User: The target is a bacterial transketolase N-terminal domain-containing protein.

Target sequence: MSVFMLAEIARLVRYYILTCTTKAGSGHPTSSLSATDLMVGLMFNQFRLGFDRLIFSKGHASPLFYSLYAAAGLLKPEELYTLRKFGSAIEGHPTPKFKLAEVASGSLGQGLSVGLGMALNAKYLDKTSYLTYVLLGDSELAEGSNWEAMSLAAHYKLNNLIAILDVNRLGQANPTMHGWDLAAYEAKAQAFGWATKIIDGHDFNQIAPALSLAGTTASKPLMIIAKTIKGKGVSFLEDKDGWHGKALNEADYHRAIKKLGKINLGKTWTIKSAN

Starting binder sequence: MKELKKFVKLSPKGLLAIGDLFDGNSERAIKLIKALGFKLSKKDEKFIDKFFKEYSKDIEKKLKDPDKLSYEEIEKINKKINKKWEKKIEKEFS

Computed backbone of the complex, before any changes:
């Protein structure tokens, strides 16, 4: 899929995120906006629907997850706009099109620990070639269980496990430069036996090649370390403290959607299937 | 429970993650742990089965109407459940 097509999808997904969070009055839209390009690149250019696994770790919103599915034509926009709650610990996704094991809506997820289990199951129990992708926030990686999962993933040579680390400045809460934080994450992941790739998380010319490494890192799991911007796609939301938290009010919503540019609401794109 | 203790020492949260992965299906969880090279005894298997039943019941009780909860409310409940059951594992295998 071309960079032009991915960028068009990303604008539509951002529109859906802003619209559904505003209608719901919840959902932390700026956090979903930061990971949009990474997930658009994954879902529409790499992911095999009905086969691969994707785990949304804590702090990354169901608004992005459901907005991706609306852009794929797998969820009608009117259904998206009526969702009152984004995420359920028990509800994988209740539609007949999805099961928890195929695309984790993931509020029960323990970040890499659940991803480790899926990748182990694929390699050692079910003996199948599905890949497991885990979207992580940088503050989340500080938890000890993620490093334990990383150690085991390297020990069991799980090149079928791909962590996508969404690094924004707000998760660090310290004075260090953003570029230094990426290199620190890379050094730690490499020390734990992981292959790494640092990218600009908003540049599809970097996202697509990084994701194409999935399953090709010999015997090593892969961590893609992505620099992202909170609120990306809407200039007055980008890198601003005042927009963290709850959904936009109606005035700010209208300002935000005007900043996205032209949106083709009738268009959908196909996520490829395994076969 | 020497073999199960070895597994838990590698990843204290791993037992909970496997329970979540298989929706508390102890048979599949036991097969996976064995496939990873752990020679589980029948005592280990009985503990896993009982542990997953209690864990699943606790989740069901605390999240009985999830459609009426916000994402943030579900996250808070999950964090409390995870902390409770992690502590139970630590006490059992300390």

Advisor: All structures and all gains or losses in binding discussed here are computed predictions, unconfirmed by experiment.

User: The first trial is Y71F, in binder helix 5, where the tyrosine rests against target F86. What happens?

Advisor: The rank is about the same, so the starting binder remains the working design. F71 lies against target G27 instead, and binder E75 gains a hydrogen bond to target H60. The hydroxyl seems dispensable at this stage.

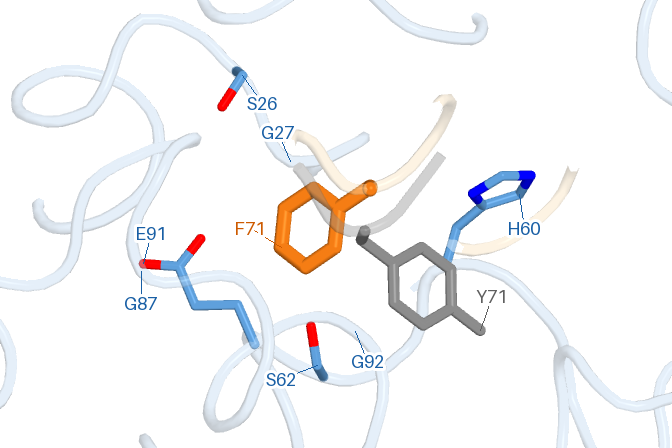
Y71F near target G27, H60, S62 and G87, with the old side chain gray, the new one orange and target residues blue. Here and below, any dashes link polar atoms that lie close in one sampled model; a bond that most other predictions lack is treated as absent in the text.

User: Binder F22, in helix 2, sits against target N121. How does F22Y fare?

Advisor: It ranks higher and becomes the working design. Y22 keeps that contact and adds a hydrogen bond to N121, while binder S11 picks up target E148 and L152. Tyrosine probably suits the spot by offering the target's amide both a ring and a polar partner.

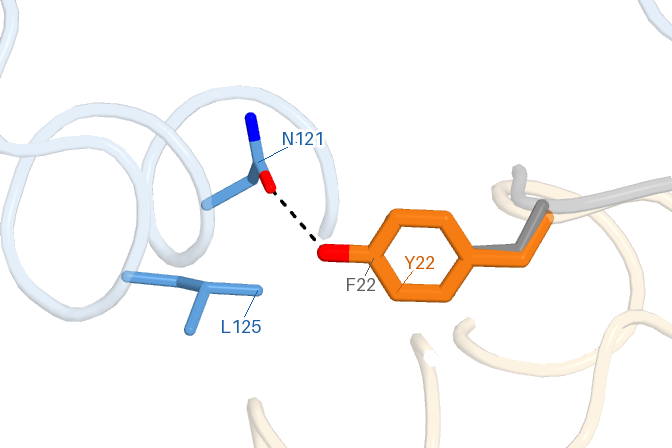
F22Y with target N121 and L125.

User: What about K13S? This helix 2 lysine contacts target S145 and E148, with a backbone hydrogen bond to the latter.

Advisor: The calculation has no real preference, and K13 stays. Serine keeps the backbone bond and adds another hydrogen bond to target E148, but binder S11 loses its hold on that residue. The changes may cancel.

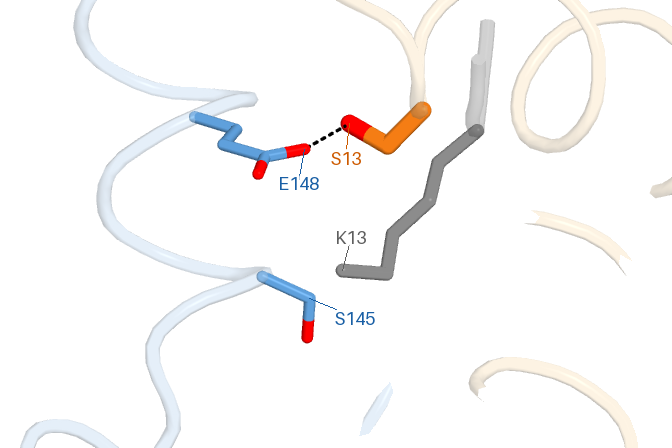
K13S with target S145 and E148.

User: Also in helix 2, binder D20 only grazes target Q110. What does D20E do?

Advisor: It leaves the rank essentially unchanged and is not kept. The binder shifts, bringing E20 against target V114, Y71 against target R84 and E75 into a hydrogen bond with target H60. Binder S11 loses target E148 and L152, which may offset those gains.

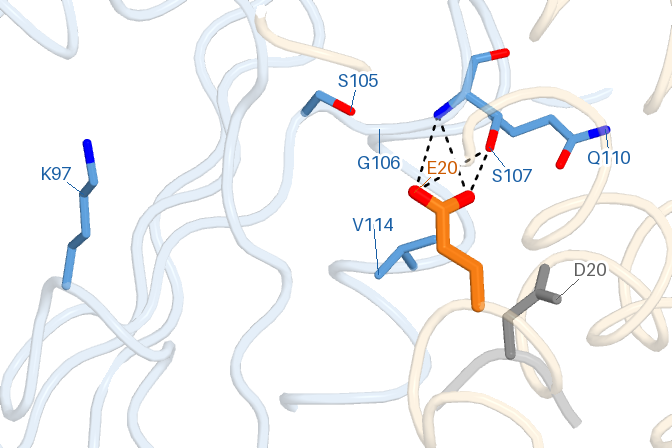
D20E with target residues including Q110 and V114.

User: And E75D, in helix 5, where the glutamate just brushes target Q172?

Advisor: This ranks about level with the working design, which keeps E75. The pose shifts, and D75 only skims target L108 and G109. Neither acid appears to contribute much in this setting.

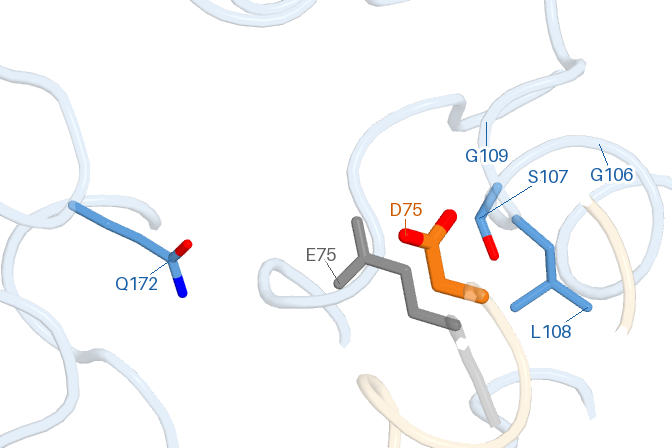
E75D near target L108, G109 and Q172.

User: Binder L21, in helix 2, lies against target G117 and M118. How does L21E compare?

Advisor: The calculation strongly favors it, and it joins F22Y in the working design. E21 keeps both contacts and also reaches target N121. The binder resettles: L10 meets target H155, R28 meets target L125, and A17 trades target S113 for L116. Glutamate's methylene groups can still pack while its charged end may suit the polar neighbor. No salt bridge or hydrogen bond from E21 explains so large a gain, however, so the new pose may matter too.

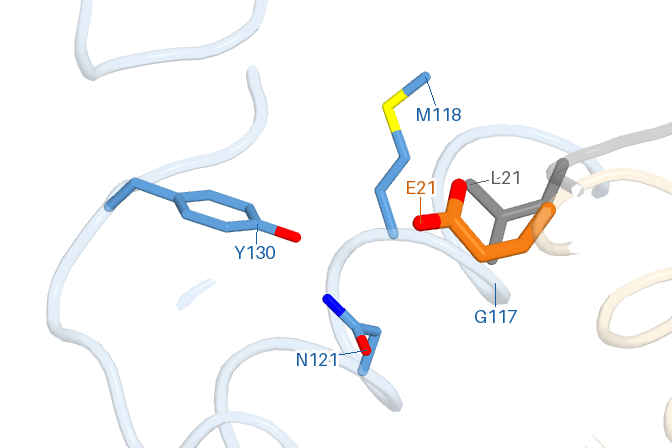
L21E with target G117, M118, N121 and Y130.

User: On this background, binder K13 hydrogen-bonds to target Q110 and touches S145. What does K13S do here?

Advisor: Now it ranks lower, so lysine stays. S13 again bonds to target E148, but the Q110 and S145 contacts are gone. Lysine lacked the Q110 bond in the earlier trial, which may be why the same mutation cost little then.

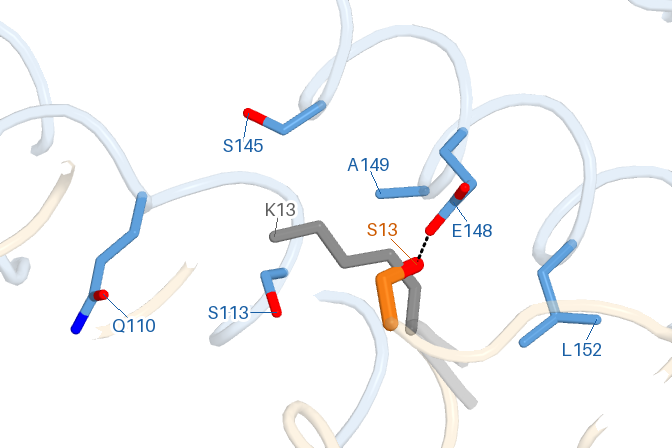
K13S near target Q110, S145 and E148.

User: Next is L69M+E86K. Binder L69, in a loop, lightly touches target S88, and binder E86, in helix 5, sits close to target E148.

Advisor: The pair is favored, and both mutations enter the working design. K86 forms a salt bridge with target E148, M69 only brushes target S88 and A89, and binder Y71 gains contact with target S62. Turning repulsion between two acids into attraction is the likeliest explanation, though neither mutation is tested alone.

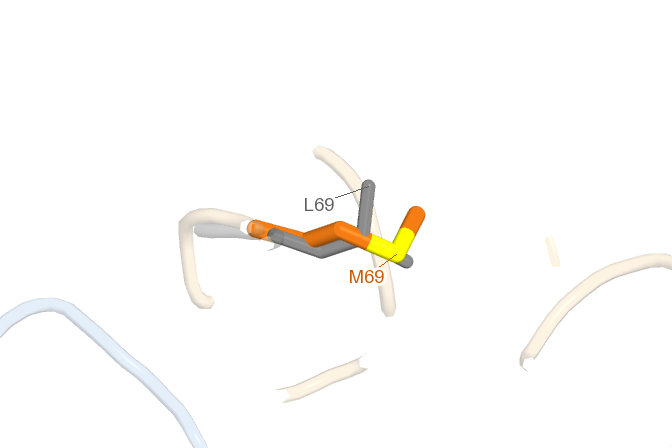
L69M, with no target residue near enough to be drawn.

User: Binder L10, in helix 1, leans on target H155. What comes of L10W?

Advisor: It ranks far lower and is dropped. W10 loses H155 and makes only glancing contact with target L152, which binder S11 also lets go. The bulky indole probably cannot settle where leucine does.

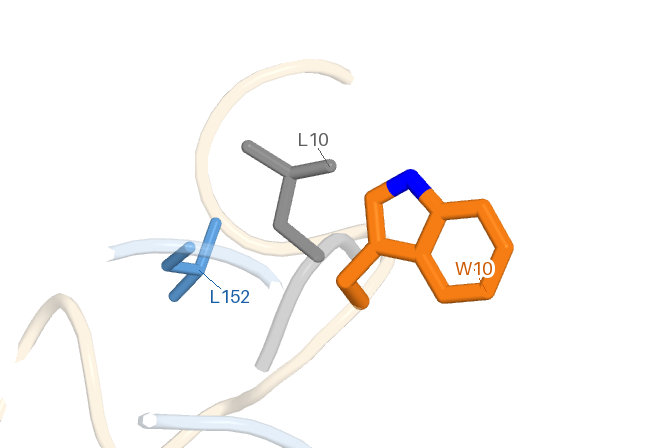
L10W beside target L152, with the old binder laid onto the new pose.

User: How about K31H+K86R? Binder K31, in helix 3, lies along target L125, and K86 has its salt bridge to target E148.

Advisor: The calculation strongly disfavors this, so both lysines remain. R86 keeps the salt bridge, but H31 scarcely reaches L125. Binder S11 and K13 gain contacts with target E148, while Y71 loses target S62 and N78 loses its hydrogen bond to the backbone of target L108. Poorer packing at position 31, a disturbed helix 5, or both could be responsible.

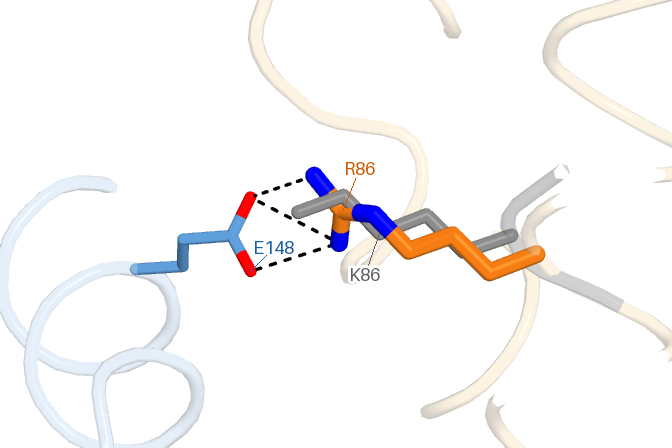
K86R with target E148.

User: Consider R28H+D67W. Binder R28, in helix 3, hydrogen-bonds to target N121, lies against L125 and forms a salt bridge with D126. Binder D67, in a loop, skims target K85, S88 and I90.

Advisor: This variant ranks far below the working design and is set aside. Its placement on the target is too uncertain to describe new contacts. Histidine, shorter and mostly neutral, is unlikely to replace arginine's interactions, but the added bulk in the loop may also hurt.

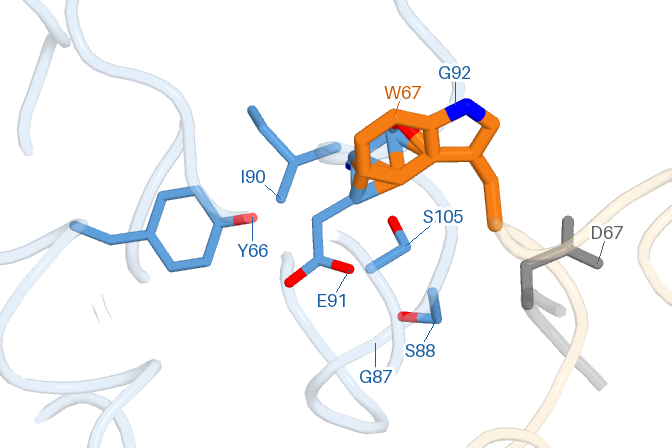
D67W with target residues including S88, I90 and E91.

User: Binder K68, in the same loop, has no consistent contact with the target. Does K68L change anything?

Advisor: The rank hardly moves, and K68 is retained. Leucine finds no lasting partner either, suggesting that this side chain matters little to the interface.

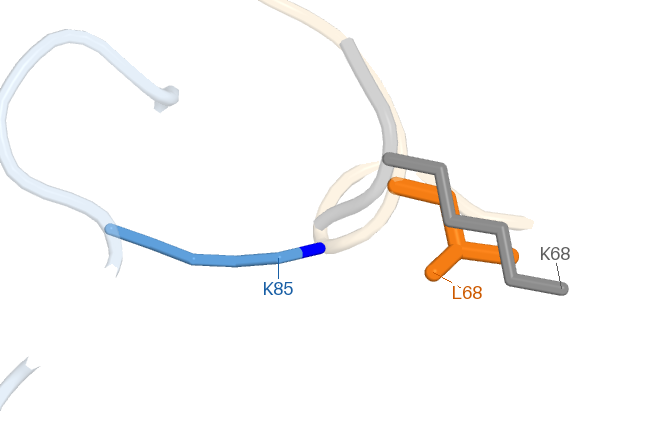
K68L with target K85.

User: What of E21Q+R28Y? Binder E21 contacts target G117, M118 and N121, while R28 engages target N121, L125 and D126.

Advisor: The combination is disfavored and not carried forward. Q21 keeps G117 and M118 but loses N121. Y28 merely grazes L125, with no hydrogen bond or salt bridge, and binder Y22 loses L125 as well. New contacts from binder L10 and K13 apparently do not compensate. Losing arginine's polar interactions would fit both trials at position 28, but neither isolates it.

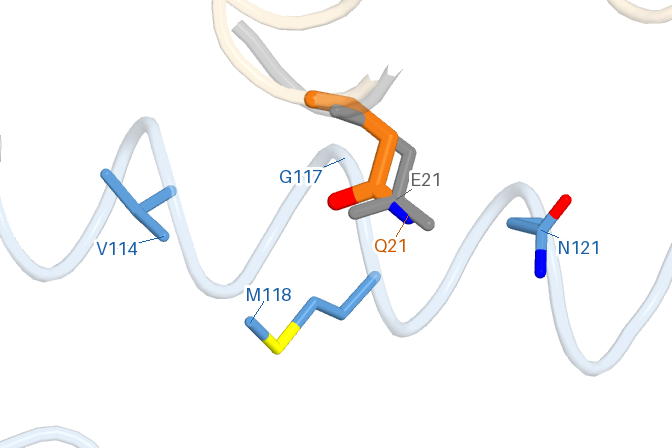
E21Q with target V114, G117, M118 and N121.

User: In F7L+A35E, binder F7 in helix 1 starts out brushing target Y156, and A35 in helix 3 sits against target Y124. What is the result?

Advisor: It ranks much lower, leaving the working design as it is. L7 has no consistent contact, and E35 only skims target Y124, L125 and K127. The pose shifts, and despite gains elsewhere, binder L10, S11 and K13 lose target H155, L152 and A149, respectively. A long, charged side chain may fit poorly where alanine meets the aromatic ring, although F7L could share the blame.

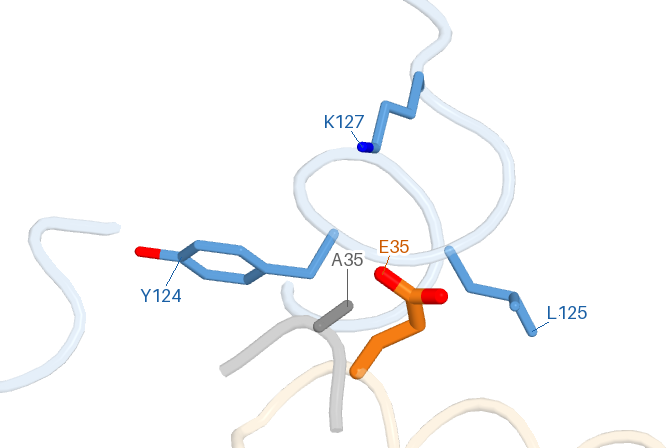
A35E with target Y124, L125 and K127.

User: And D20E+Y71L? Binder D20 now grazes target S113. Binder Y71 nestles among target G59, H60, S62, F86, G87 and L108, and hydrogen-bonds to the F86 backbone.

Advisor: The calculation disfavors the pair, so neither is kept. E20 lightly touches target S113 and V114. L71 retains only target G87 and L108, with a backbone-to-backbone hydrogen bond to G87, and binder N78 loses its bond to target L108. Since D20E and Y71F each make little difference alone, loss of the aromatic ring is a plausible cause, though those trials use earlier backgrounds.

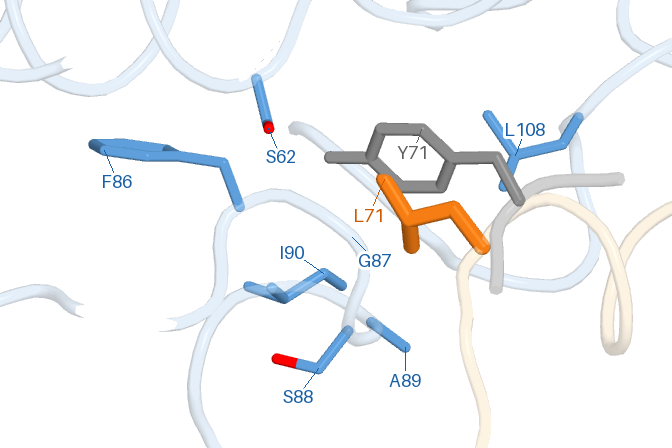
Y71L near target S62, F86, G87 and L108.

User: Which design ranks highest overall, and what does this target want from a binder?

Advisor: The best carries L21E+F22Y+L69M+E86K. It ranks far higher than the start, and its interface is predicted with confidence.

Final binder sequence: MKELKKFVKLSPKGLLAIGDEYDGNSERAIKLIKALGFKLSKKDEKFIDKFFKEYSKDIEKKLKDPDKMSYEEIEKINKKINKKWKKKIEKEFS

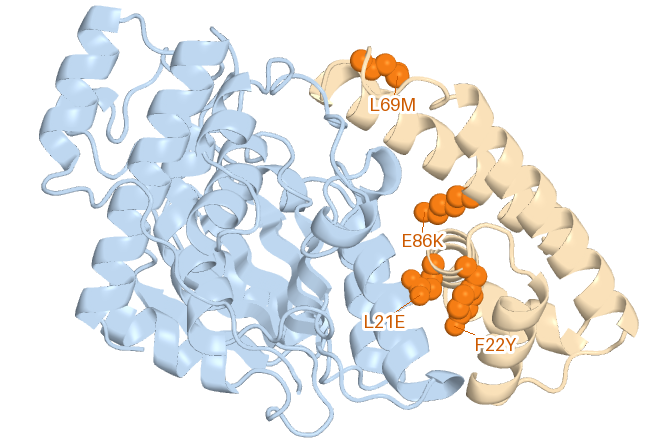
The whole final complex, with the target pale blue, the binder pale orange and side chains that differ from the start as orange spheres.

Around target G117 to D126, the predictions favor side chains that combine packing with polar ends: glutamate at binder position 21, tyrosine at 22 for a hydrogen bond to target N121, and arginine at 28 for target N121 and D126. Beside them, binder K31, L32, the small A35 and L36 cover the largely hydrophobic patch of target L120, Y124, L125 and Y156. Leucine at binder position 10 and the long lysine at 13 suit the target helix spanning S145 to H155.

In binder helix 5, the predictions favor an aromatic residue at 71 near target F86, N78 bonding to the target backbone, and lysines at 79 and 86 facing target E143 and E148.

They argue against tryptophan at binder position 10 and, once E21 is present, serine at 13. Less certainly, because the evidence comes from paired mutations, they also argue against replacing R28 or K31, shrinking Y71 to leucine, or placing an acid at 35 or 86.